A glutamate on one of the target's helices sat in the middle of this binding site, within reach of three consecutive residues of the starting nanobody. The target was a NIF system FeS cluster assembly NifU N-terminal domain-containing protein from Gammaproteobacteria, possibly just one domain of it.

Target sequence: MEYWEQKPRFEIKEDGTIVSRMGTQTNCGGIASIRVRLARTTGTGITFCATQKPDWEGGKFGALVPGSAMPSSMREAVFEGAQAAYQRLGLNEGFLFELIEALVHPSDARDSKFRLAGEQAFTRWIEQQA

Starting nanobody: DVQLVESGGGLVQAGGSLRVSCAASGRTDSLMLMGWFRQAPGKEREFVAAITWSGRNTYYADSVKGRFTISRDSAKNTVYLQMNSLKPEDTAVYYCAATDIFRLPLVTEESLYKYWGQGTQVTVSS

A model of the two together, with the target as the first chain:
């Protein structure tokens, strides 16, 4: 079993998806882990969606669920965080932000940490595009 | 797929109140946004109000701000539009709409919404 705090906060996987992690299990402020797909699109703004009913075998690794199965307040917090980053960075380009999966810990999951995870995912991904 | 069914329309005198409801069924777990549009005779369909699926954020057309309130009952997957201080110009068919994507500022645009109800008539007499 791998200790949660030993995993990087941000990582781009070989398939191009992004993992963004916030908080620790020993932190009373909560924890969040998301995996997302980001891409440039035409137009302006971020289009948000969540992976719907995929071939998903969640639950084998704690509370890992596909994005469409997250509690709606936490899913929306991820998108709020990404949108805040978009606005703070002054962007006027188009992007797709797909929430593929999340770790929704039964007792330590928090909207505030999912908001930060979404913000980190978008901000760090944009920085990697330079 | 998602099905939307409106109810609660009817006839009301100016200054009165009415609540319309929209029940969502089917694959509702992926919805991001639900809302209301309306179409008066001879006019284009226009945005009225929308609410995020968690209920945390609401959006209103300027013409209804302060008079209409959108809310959601998560236990019933139902969205309500409470319409107060009704005016004859509020007379329209009210359509429920929903989408599984989200993009600011497009929440007021018909093209964002994938799923539509059949509509319910609201008539405000003077």

All structures and outcomes here were computed, and none was confirmed by experiment. Residues are numbered sequentially along each chain, with no antibody numbering scheme.

That glutamate was E76, and the nanobody's CDR2 loop met it and the nearby helical residues S72, S73 and E80. CDR1 lay against the target's R75, F79, C49 and Q52, while CDR3 ran along the strand carrying T47 and F48 and reached Q83. Each trial made one replacement in the working design, the best nanobody so far.

The first trial was R27→K in CDR1, and the model expected binding to be about unaltered. Arginine had made no steady contact with the target, whereas lysine formed a hydrogen bond to the target's Q52. A bond from a long, flexible side chain at the rim of a site may be worth little, since water competes for both partners. R27 stayed.

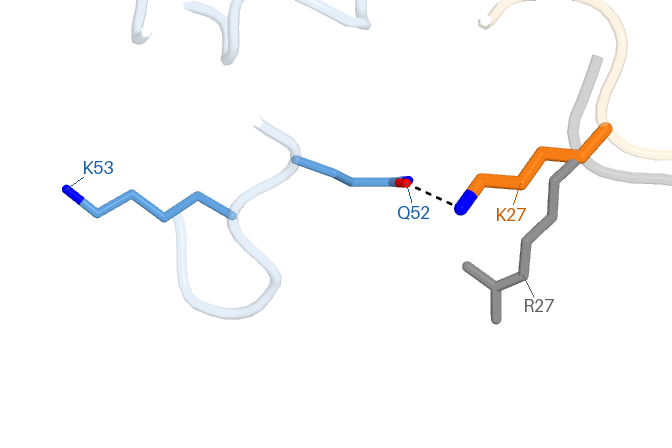
R27→K near the target's Q52 and K53, with the old side chain in gray, the new one in orange and target residues in blue. The close-ups each come from a single predicted structure, whose polar contacts are dashed; the discussion ignores those that don't recur across predictions.

T52→V, in CDR2, was predicted to bind more loosely than the working design. Valine is nearly the same shape as threonine but has a methyl in place of the hydroxyl, so it rested against the target's E76 without hydrogen bonding to it. Elsewhere, the binder's I101 gained a contact while S30 and R56 each lost one. The likeliest cost was leaving a carboxylate short of a polar partner, and threonine was kept.

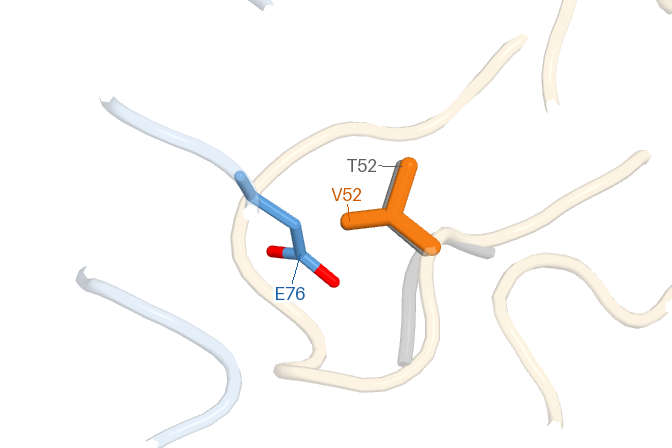
T52→V beside the target's E76.

For M32→L in CDR1, the computed outcome was positive for binding. Methionine had lain against the target's C49 and F79. Leucine kept F79 and exchanged C49 for R75, and the binder's T52 now also nestled against E76. A shorter, less flexible hydrophobic side chain may have settled more readily beside the aromatic ring and the arginine's carbon stem. This became the working design.

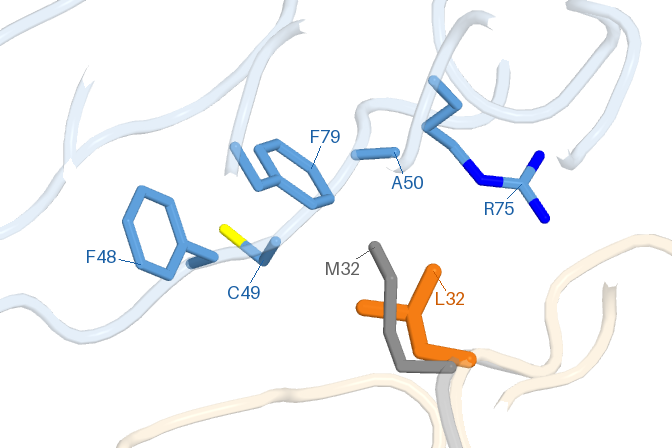
M32→L among the target's F48, C49, A50, R75 and F79.

Given R56→F in CDR2, the model expected greatly diminished binding. Arginine had formed salt bridges with the target's E80 and D111 and a hydrogen bond to the backbone of S73, despite the like charge of the target's R115 nearby. With phenylalanine, the nanobody could not be placed reliably, so its new contacts were unknown. An uncharged ring can supply none of those polar bonds, which probably explains the drop. R56 was retained.

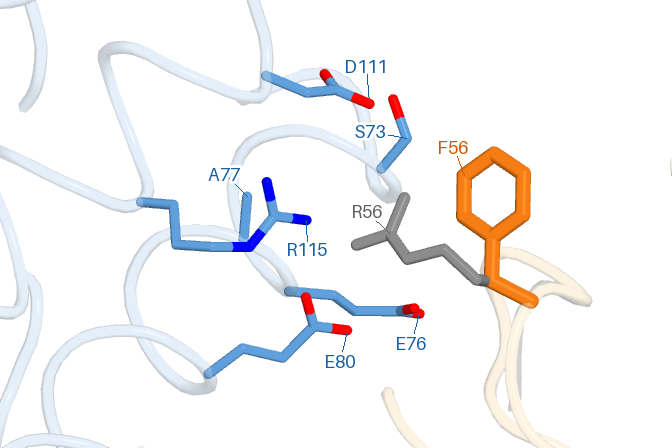
R56→F laid onto the earlier design's pose, with the target's S73, E76, A77, E80, D111 and R115.

S54→A, also in CDR2, came out as probably looser than the working design. Serine had sat against the target's S72 and S73 and bonded to E76 through both its backbone and its hydroxyl. Alanine preserved the fit and the backbone bond but had no hydroxyl to offer. The binder's R56 moved closer to E76 and E80, apparently without making up the difference, and serine stayed.

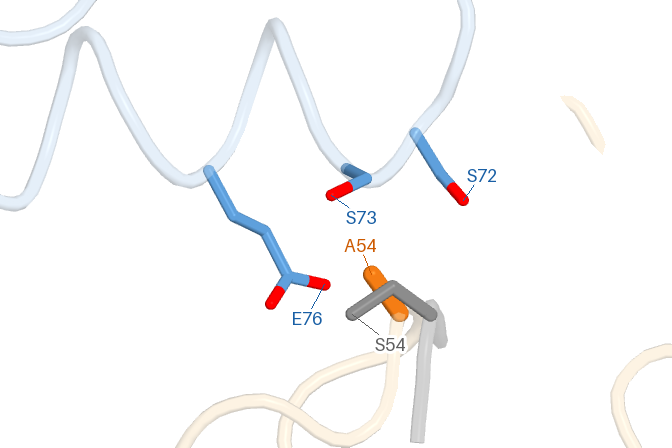
S54→A next to the target's S72, S73 and E76.

The computed effect of T52→W was strongly negative for binding. Tryptophan spread across the target's E76 and E80, and the threonine's hydrogen bond to E76 disappeared. The binder's S54 lost touch with S73, although I101 and F102 picked up contacts. Like valine, tryptophan removed a polar partner from E76, and its bulk beside two acidic residues may have added to the penalty. It was not carried forward.

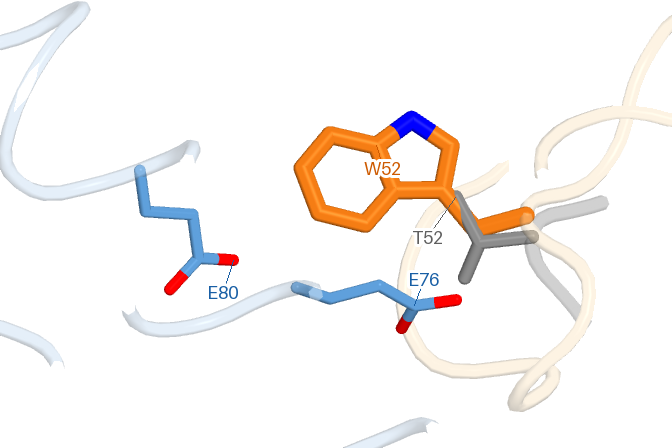
T52→W against the target's E76 and E80.

With S54→Q, the model expected much weaker binding. No dependable arrangement of the complex emerged, so the serine's bonds to the target's E76 had no counterpart to inspect. Glutamine can donate hydrogen bonds too, but it is considerably longer, and the space beside S72 and S73 plausibly suited only a small residue. The working design was unchanged.

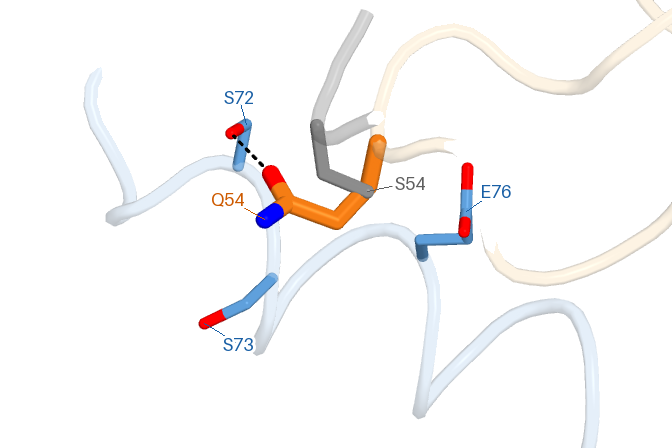
S54→Q with the target's S72, S73 and E76.

S54→D was flagged as probably far looser than the working design. The model was again unsure where the nanobody belonged. Aspartate would put a negative charge where serine had bonded to the target's negatively charged E76, so repulsion was a reasonable suspect. Together, the three replacements suggested that this position needed both small size and a hydrogen bond donor. Serine remained.

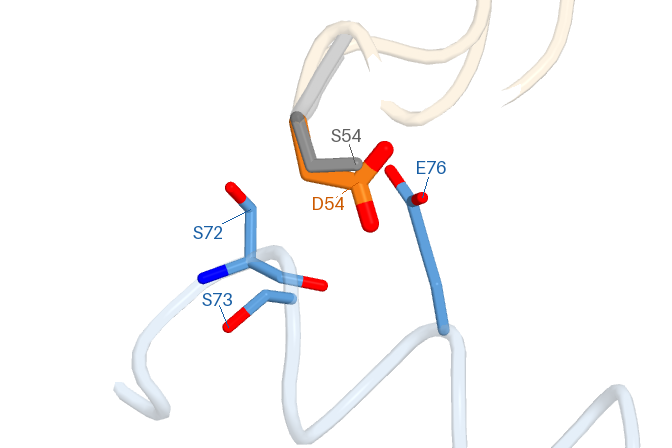
S54→D laid onto the earlier design's pose, beside the target's S72, S73 and E76.

L33→A, in CDR1, was computed to improve binding. Neither side chain touched the target consistently, but other contacts shifted. The binder's L32 reached C49, I101 reached T47 and F102 reached E76, while S30 lost its hydrogen bond to Q52 and R103 no longer lay as closely against T47. Removing bulk may have let the loops resettle, though the contacts gave no clear explanation. Alanine joined L32 in the working design.

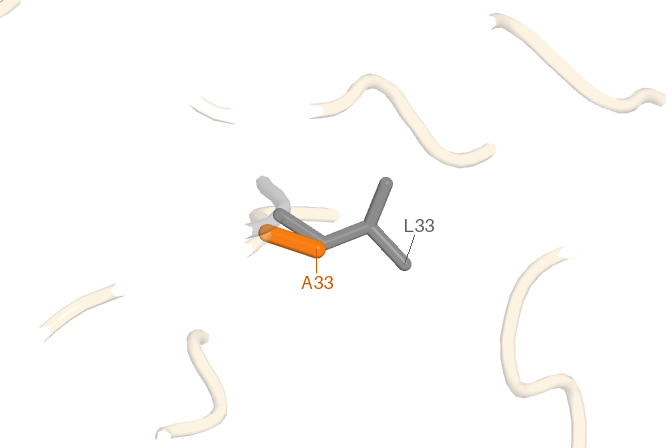
L33→A, with no target residue close enough to be drawn.

Given R103→N in CDR3, the model expected improved binding. Arginine had hydrogen bonded to the target's T47 and to the backbone of T44. Asparagine kept both bonds, added one to the backbone of I46 and sat snugly against that residue. The binder's P105 also settled onto T44 and G45, while L32 lost C49 and F102 lost E76 and F79. A short amide, able to both donate and accept hydrogen bonds, seemed to suit this exposed backbone and draw the loop closer. N103 was carried forward.

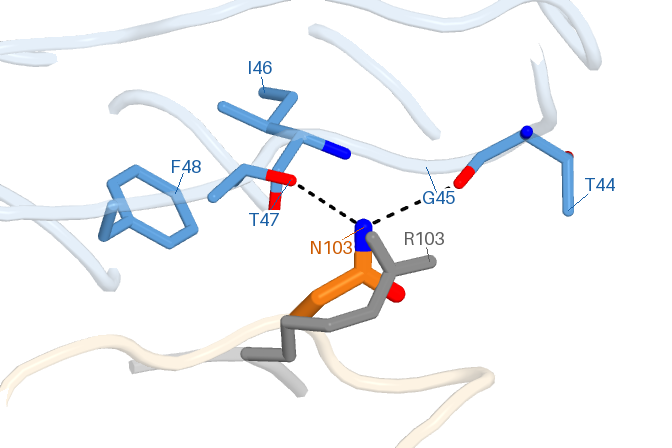
R103→N along the target's T44, G45, I46, T47 and F48.

W53→Y, in CDR2, was predicted to be indistinguishable from the working design. Tryptophan's link to the target had been a backbone hydrogen bond to E76, and tyrosine only grazed S72, R75 and E76. The choice between these two rings appeared to matter little, perhaps because neither made much contact of its own. W53 stayed.

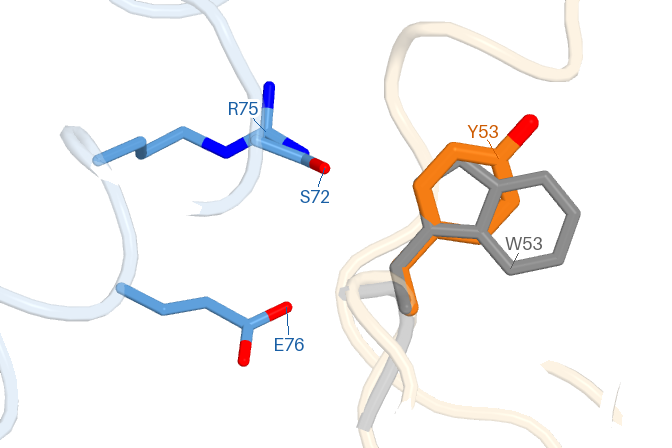
W53→Y near the target's S72, R75 and E76.

For L104→I in CDR3, the computed outcome was essentially flat. Both side chains leaned on the target's Q83, although with isoleucine the binder's F102 lost its close fit against F48. The contact with Q83 seemed to accept either branching pattern in a hydrophobic residue of this size. Leucine was kept.

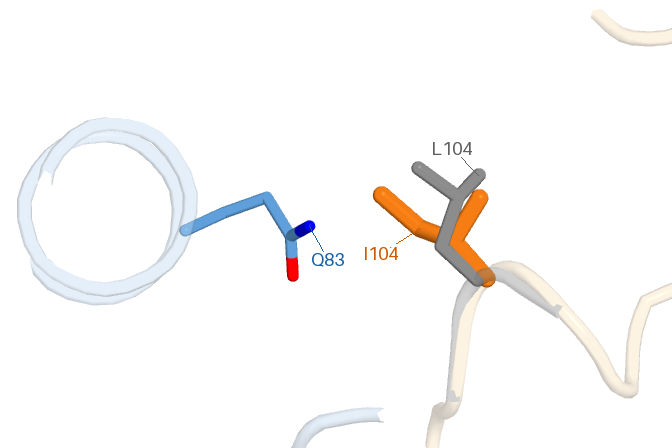
L104→I beside the target's Q83.

With L104→P, the model expected diminished binding. Proline kept the contact with the target's Q83 and added F48, and the binder's N103 moved closer to T47. However, F102 eased away from F48, and P105 came off T44 and G45. Isoleucine had lost the same F102 contact at no evident cost, so the more likely problem was proline's rigid backbone, placed directly before another proline, displacing the loop. L104 stayed.

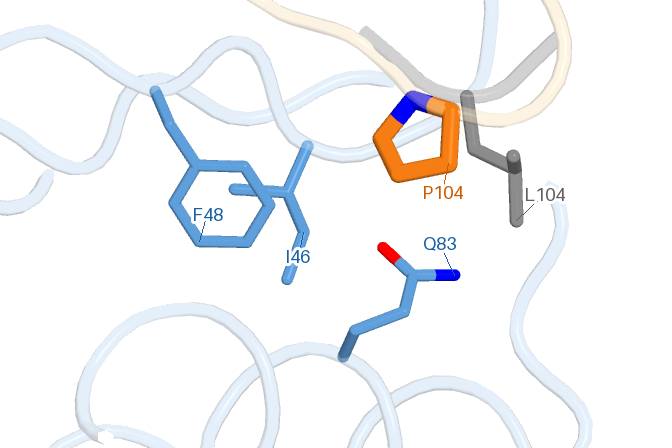
L104→P with the target's I46, F48 and Q83.

S30→Y, in CDR1, probably left binding where it was, according to the model. Serine had rested against the target's Q52, and tyrosine did the same while extending to S68. Touching more of this polar edge brought no apparent benefit, perhaps because it offered little hydrophobic surface for a ring to cover. Serine was retained.

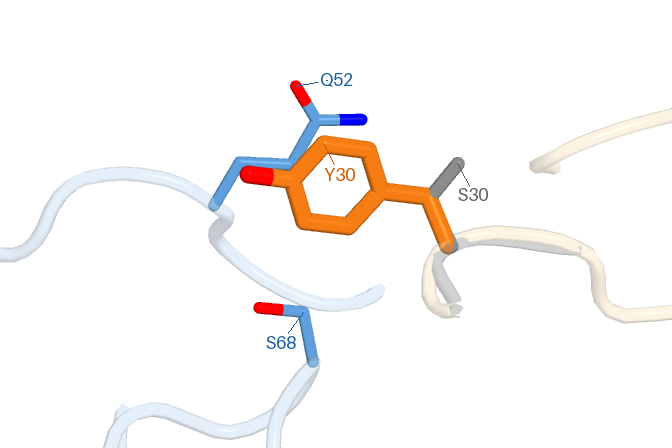
S30→Y near the target's Q52 and S68.

L32→I, in CDR1, was computed to be about neutral for binding. Leucine had touched the target's R75 and F79, whereas isoleucine touched C49 and F79, as methionine once had. F79 was common to all three, so a compact, branched side chain may have mattered more than which second neighbor it met. Leucine stayed.

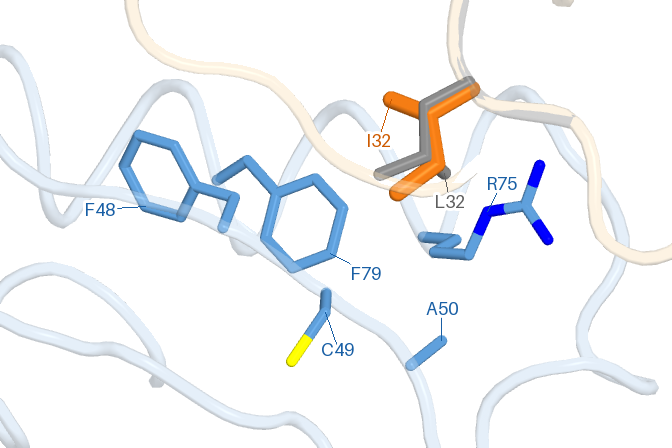
L32→I among the target's F48, C49, A50, R75 and F79.

The best design overall carried M32→L, L33→A and R103→N. It was predicted to bind far better than the starting nanobody, and the model was confident in its interface.

Final nanobody: DVQLVESGGGLVQAGGSLRVSCAASGRTDSLLAMGWFRQAPGKEREFVAAITWSGRNTYYADSVKGRFTISRDSAKNTVYLQMNSLKPEDTAVYYCAATDIFNLPLVTEESLYKYWGQGTQVTVSS

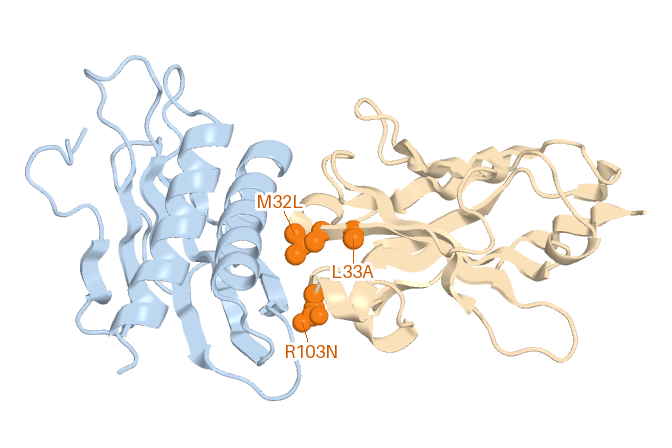
The whole final complex, with the target in pale blue, the binder in pale orange and the side chains that differ from the start as orange spheres.

For this target, the predictions favored a precise polar fit between CDR2 and the acidic patch. That meant small hydroxyl side chains at binder positions 52 and 54 for the target's E76, and arginine at 56 to bridge E80 and D111, with the binder's N57 also bonding to E80. In CDR1, they favored a branched hydrophobic residue at 32 against the target's F79 and a small residue at 33, while the backbone at 29 and 31 held R75.

In CDR3, the preferred design paired the backbone of the binder's F102 with the target's F48, placed a short amide at 103 to bond with T44, I46 and T47, and used leucine or isoleucine at 104 against Q83. The replacements tried at binder positions 27, 30 and 53 made little predicted difference. The changes to avoid, by these predictions, were losing the hydroxyl at 52 or 54, adding bulk at either, putting a negative charge at 54, exchanging the arginine at 56 for an uncharged ring, and stiffening CDR3 with proline at 104.